# Antibody Fv designs against a GatB/YqeY domain-containing protein

The target was a GatB/YqeY domain-containing protein from Lactobacillales.

Target sequence: MALLDQLNTDMKVAMKAKDKFKLSVIRMLKAAVQNAEINKGSALSEDEEIELLARELKQRKESEAEFRQADGNAIQTVAKKYLG

Starting heavy (HC) and light (LC) variable domains, each numbered sequentially: VH: QVQLQQSDAELVKPGASVKISCKASGYTFTRFPMHWAKQKPEQGLEWIGYIDPAIGTAKYNEKFKGKATLTADKSSSTAYMQLNSLTSEDSAVYFCKREAEDHWGQGTTLTVSS VL: DIQMTQSPASLSVSVGETVTITCRASENIYDELAWYQQKQGKSPQLLVYAGDVLEDGVPSRFSGSGSGTQYSLKINSLQSEDFGSYYCQHMYRPPDTFGGGTRLEIK

Backbone model:
Amino acid sequence: MALLDQLNTDMKVAMKAKDKFKLSVIRMLKAAVQNAEINKGSALSEDEEIELLARELKQRKESEAEFRQADGNAIQTVAKKYLG
Amino acid sequence: QVQLQQSDAELVKPGASVKISCKASGYTFTRFPMHWAKQKPEQGLEWIGYIDPAIGTAKYNEKFKGKATLTADKSSSTAYMQLNSLTSEDSAVYFCKREAEDHWGQGTTLTVSS
Amino acid sequence: DIQMTQSPASLSVSVGETVTITCRASENIYDELAWYQQKQGKSPQLLVYAGDVLEDGVPSRFSGSGSGTQYSLKINSLQSEDFGSYYCQHMYRPPDTFGGGTRLEIK
């Protein structure tokens, strides 16, 4: 579908830029779309694709913020030690 | 620098279970799914599956469903693979590797012997 | 499942020669293919990803090429440290299947 084609294109851009994290995010978004299409039994509509992506990206931002709070406090502590 | 440190070699009896660990350091653990692969001595590699630590979901090669269970502990930045109902066919070296293919653990040798 | 057919299974070659290893996917994998080198007793090491992107730190005598269903790894001016096993892997759609491997031996 159009979203999978765009994700494949963006993945190639991320690969060429050697952006490993962006690559990982795009792969996980592709997997989510593929799984949703299997569950539905057909291709997603454009609105369904957009809603899925928004949900997936939100979940990952929330998880990263939670992990960053747990480990990011250590980084902030070190920064305060050297920067005042 | 990214490092994936796996648990030590295991020698176990048939029918037992083992849990192999893969401790990640040098990057944000939840940013990359952790993949697992099996390699029998002097043979090729088989993909087992991955665990996505950001959302807690796993994907499995159908061949390994029921055999392997993949989990992750965010607080310790550690991925785990449990192998159940072990037989001699499970004797192999098991690797973890990070999504994006660029870092592999050192391997954990599992020997299943009666 | 996407099958990866890797050839040749083994090669016996001399230092200084040029080697080409191929992988064929049973369907389009959209350049989501990696090449690894594995020395005996060691974990695999990434050489090339995205079909043709050389991983940082890998000697420029290694190169990847191909698209669609056909991919190749080329080693120019083979060095003694290059012998070992080589594998391709796709990561387009689970299961992320490996090729059968190529053992590269010194003649």

All structures and binding effects here are computed predictions that only experiments could confirm.

## The HC loops

The first design changed HC Glu99 to Asp in CDR-H3, where the glutamate lay against target Ser24 and formed a salt bridge with target Arg27. The mutation was predicted to improve binding, and this design became the parent sequence. Asp99 kept the bridge, packed against Arg27 and hydrogen-bonded to Ser24, although a few contacts elsewhere were lost. The shorter side chain probably placed its polar end better.

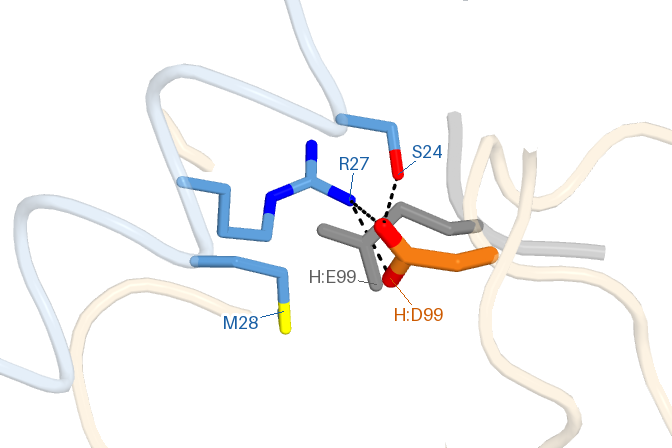
HC Glu99 to Asp near target Ser24, Arg27 and Met28, with the old side chain gray, the new one orange and target residues blue. Only one of the repeated predictions is pictured each time, with dashes for its possible hydrogen bonds; the text goes by what most predictions agree on, which may be fewer bonds.

In CDR-H1, HC Arg31 touched target Phe21 and paired with target Asp71. Mutating it to Lys gave a design that scored level with the parent sequence. Lysine stayed against Phe21 and met target Glu62 instead of Asp71, suggesting that the salt bridge was dispensable.

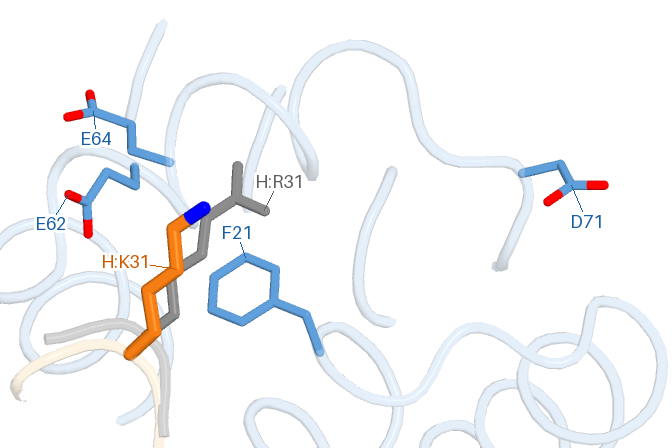
HC Arg31 to Lys, with target Phe21, Glu62, Glu64 and Asp71.

## The LC surface

LC Glu55 to Thr replaced a CDR-L2 acid that formed a salt bridge with target Lys20. This design underperformed in silico. Threonine made no lasting target contact, probably because it lacked both the charge and the reach to engage the lysine.

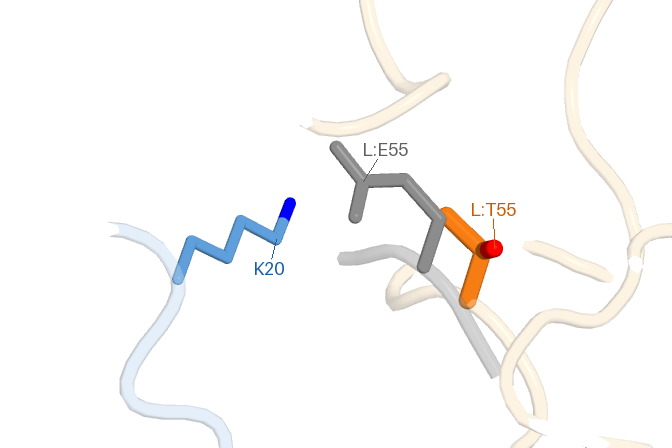
LC Glu55 to Thr, with target Lys20.

LC Tyr30, in CDR-L1, only grazed target Asn8 and Met15. Changing it to Thr had no clear effect on predicted binding. Threonine brushed target Lys12 and Met15, and a few other LC contacts disappeared. Neither side chain seemed to offer much grip.

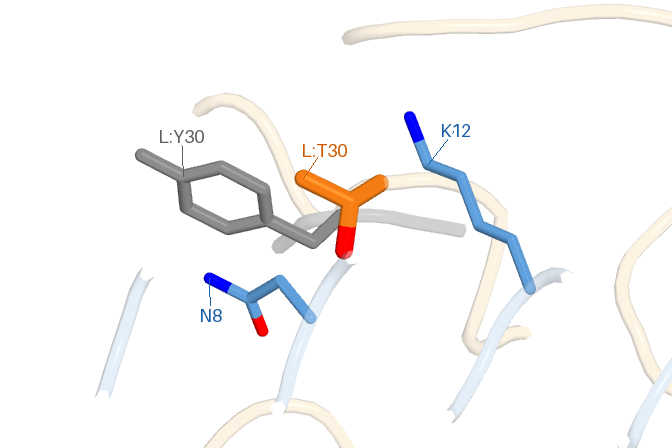
LC Tyr30 to Thr, with target Asn8 and Lys12.

Next came LC Tyr49 to Ser, at a framework position that rested on target Lys20 and Leu23. The design scored about the same as the parent sequence. Serine lost both contacts, and HC Asp102 lost its bridge to Lys20. New LC contacts with target Met15 and Lys16 may have compensated.

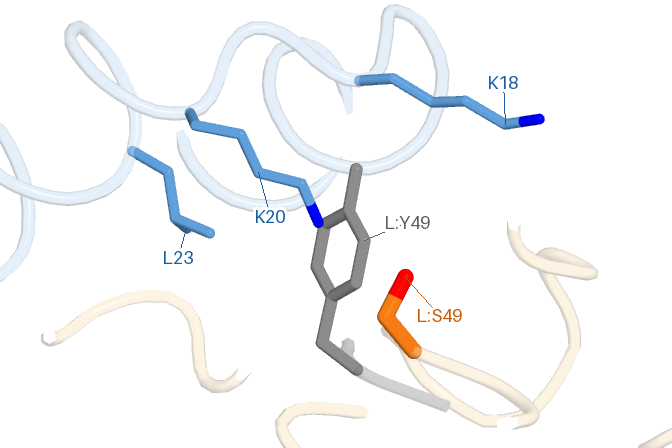
LC Tyr49 to Ser, with target Lys18, Lys20 and Leu23.

LC Asp96 to Tyr altered a CDR-L3 residue with no consistent target contact. It outperformed the parent sequence in silico and was carried forward alongside HC Asp99. Tyrosine made only glancing contact with target Arg27, Met28 and Ala31, too little to explain the gain clearly. It may have filled spare room or removed a poorly satisfied charge.

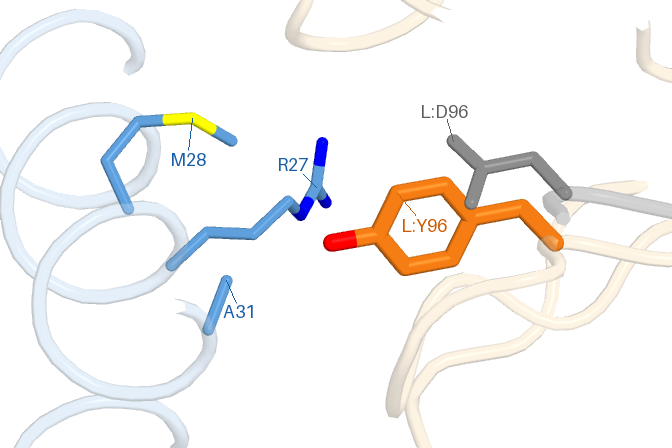
LC Asp96 to Tyr, with target Arg27, Met28 and Ala31.

LC Ala50, which sat against target Met15 in the CDR-L2 contact patch, was changed to Val. The mutation was predicted to impair binding. Valine still touched Met15, but LC Val53 lost contact with target Lys18, so the branched side chain may have nudged the loop away.

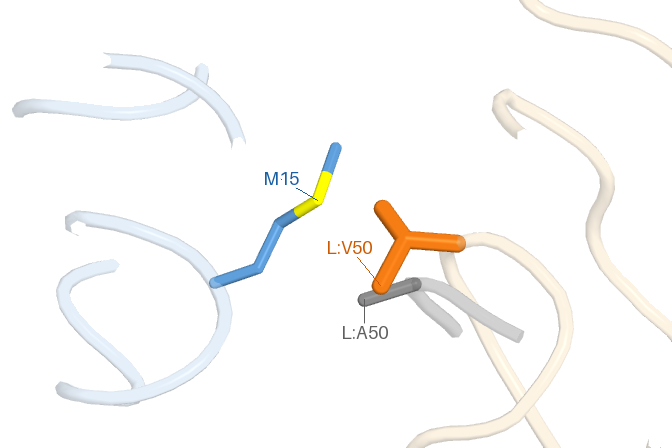
LC Ala50 to Val, with target Met15.

## CDR-H3 and the surrounding loops

HC Ala100 to Tyr enlarged a CDR-H3 residue that lay against target Lys20. The design scored below the parent sequence. Tyrosine reached target Leu23, Ser24 and Arg27 as well, but these added contacts plausibly came with crowding around the charged side chains.

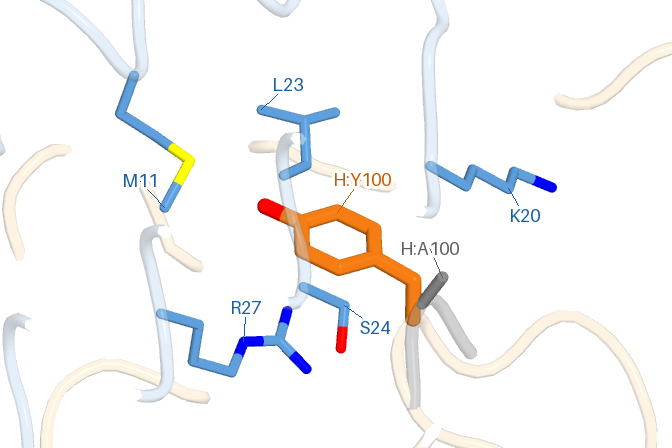
HC Ala100 to Tyr, with target Met11, Lys20, Leu23, Ser24 and Arg27.

In CDR-L3, LC Tyr92 leaned on target Lys30. Its mutation to His left predicted binding essentially unchanged. Histidine hydrogen-bonded to that lysine, apparently an even trade for the packing.

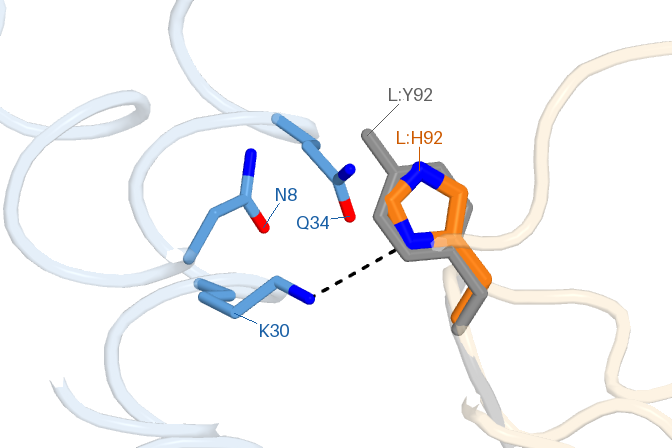
LC Tyr92 to His, with target Asn8, Lys30 and Gln34.

LC Tyr30, which rested on target Asn8 in the current parent sequence, was then changed to Ala. The two designs performed alike in silico. Alanine only skimmed target Lys12 and Met15, and LC Asp31 lost its salt bridge to Lys12. As with threonine, the ring appeared expendable.

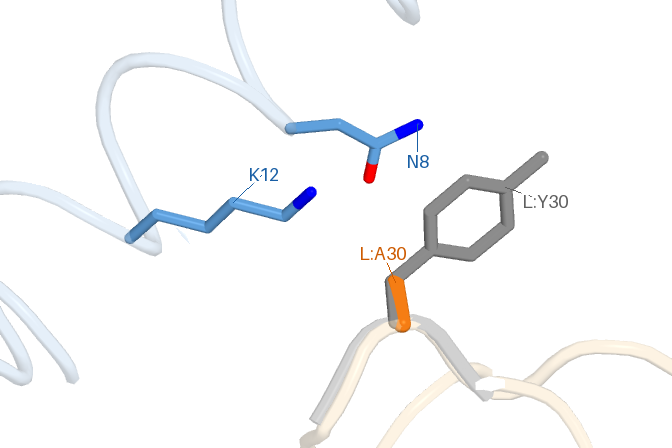
LC Tyr30 to Ala, with target Asn8 and Lys12.

HC Asp99 to Asn removed the charge from the residue that bonded to target Ser24 and bridged to target Arg27. The design scored on a par with the parent sequence, so Asp stayed. Asparagine kept the Ser24 hydrogen bond and made a backbone hydrogen bond with Arg27. Short length and hydrogen bonding therefore seemed more important here than charge.

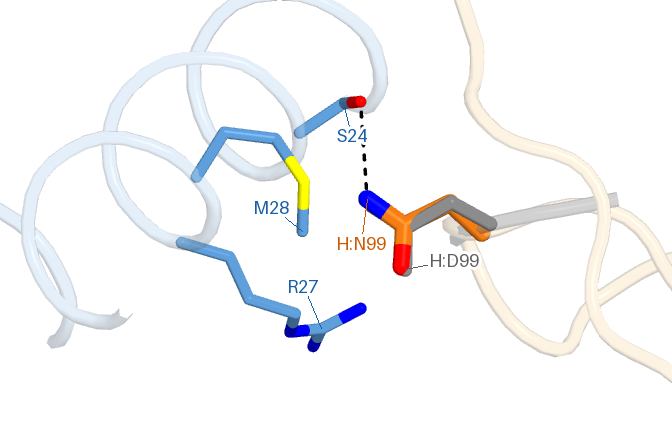
HC Asp99 to Asn, with target Ser24, Arg27 and Met28.

HC Phe32, a CDR-H1 residue nestled against target Lys20, Phe21 and Ser24, was mutated to Gln. This was predicted to impair binding. Glutamine retained only a faint contact with Ser24; a flexible polar side chain probably could not replace the ring's broad nonpolar face.

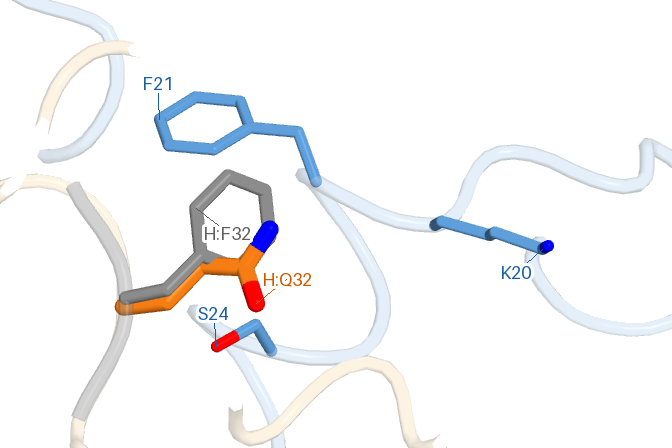
HC Phe32 to Gln, with target Lys20, Phe21 and Ser24.

HC Asp99 to Tyr again replaced the polar partner of target Ser24 and Arg27. The design scored far below the parent sequence. Tyrosine pressed against both residues and target Met28, but made neither the hydrogen bond nor the salt bridge. Since Asn had been tolerated, bulk and lost hydrogen bonding were likelier causes than lost charge alone.

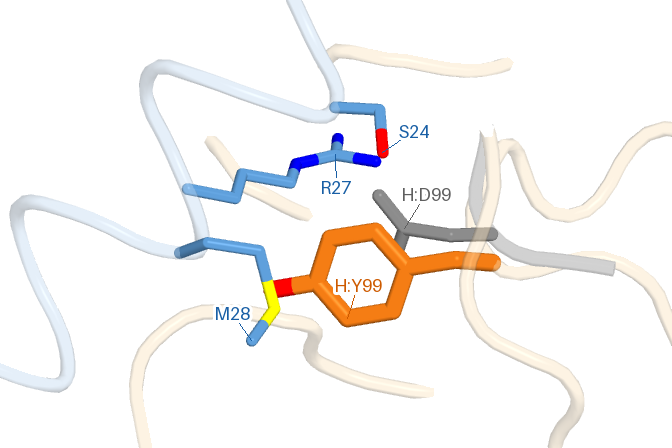
HC Asp99 to Tyr, with target Ser24, Arg27 and Met28.

## CDR-L3, CDR-L1 and CDR-H1

LC Met91 to Phe changed a CDR-L3 residue lying along target Arg27. Predicted binding held steady. Phenylalanine made the same contact, suggesting that either nonpolar side chain could serve.

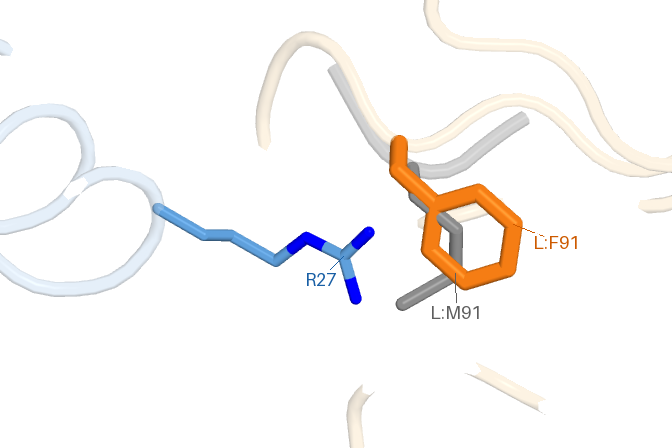
LC Met91 to Phe, with target Arg27.

LC Tyr30, still against target Asn8, was mutated to Asn. This design scored above the parent sequence and replaced it. The new asparagine packed against target Asn8 and Lys12, and hydrogen-bonded to the Asn8 backbone and to Lys12. Because Thr and Ala had brought no gain, these bonds were a likelier explanation than simply removing the ring.

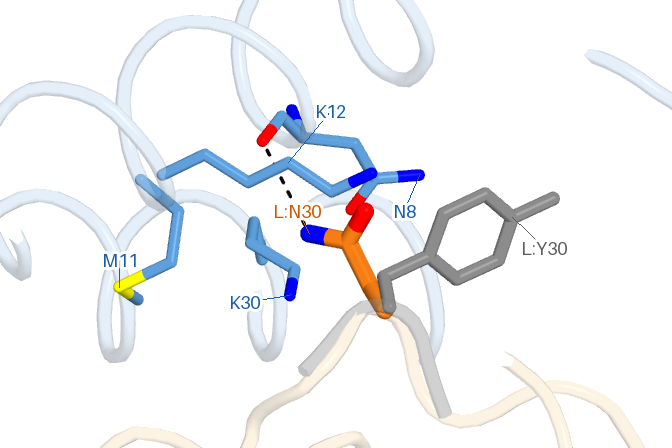
LC Tyr30 to Asn, with target Asn8, Met11, Lys12 and Lys30.

HC Arg31 to Asp reversed the charge of the residue that touched target Phe21 and bridged to target Asp71. The design matched the parent sequence in silico and was not kept. Aspartate retained only the Phe21 contact, again suggesting that the bridge contributed little.

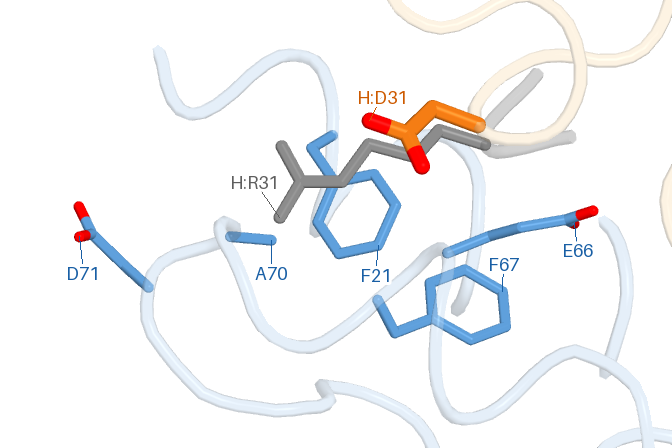
HC Arg31 to Asp, with target Phe21, Glu66, Phe67, Ala70 and Asp71.

## The complete interface

The best design combined HC Glu99 to Asp, LC Asp96 to Tyr and LC Tyr30 to Asn. It scored far above the starting design, and its predicted interface was of moderate confidence.

Final sequences: VH: QVQLQQSDAELVKPGASVKISCKASGYTFTRFPMHWAKQKPEQGLEWIGYIDPAIGTAKYNEKFKGKATLTADKSSSTAYMQLNSLTSEDSAVYFCKRDAEDHWGQGTTLTVSS VL: DIQMTQSPASLSVSVGETVTITCRASENINDELAWYQQKQGKSPQLLVYAGDVLEDGVPSRFSGSGSGTQYSLKINSLQSEDFGSYYCQHMYRPPYTFGGGTRLEIK

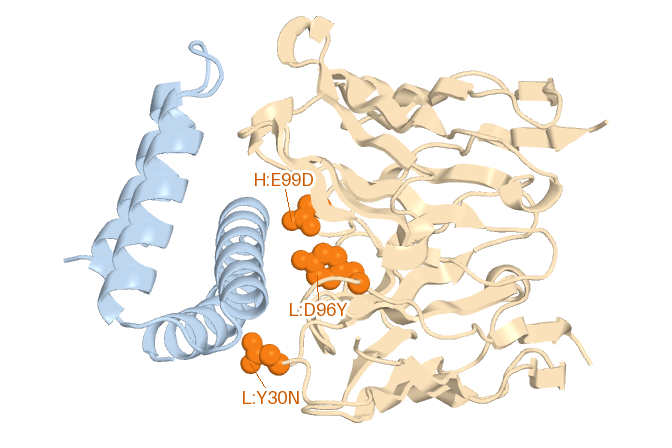
The final complex, with the target pale blue, the binder pale orange and side chains that differ from the start as orange spheres.

## What the predictions favored on this target

The modelled interface centered on the target's Lys20 to Met28 stretch. The predictions favored a short hydrogen-bonding residue, Asp or Asn, at HC 99 beside target Ser24 and Arg27. They also favored keeping the ring of HC Phe32 against target Phe21 and the acid of LC Glu55 opposite target Lys20. Asn at LC 30 suited target Asn8 and Lys12, and Tyr was preferred over Asp at LC 96, for less certain reasons.

HC 31 and LC 49, 91 and 92 tolerated the substitutions tried. The changes to avoid, by these predictions, were losing the HC 32 ring or the LC 55 acid, enlarging the alanines at HC 100 and LC 50, and above all placing a bulky aromatic at HC 99.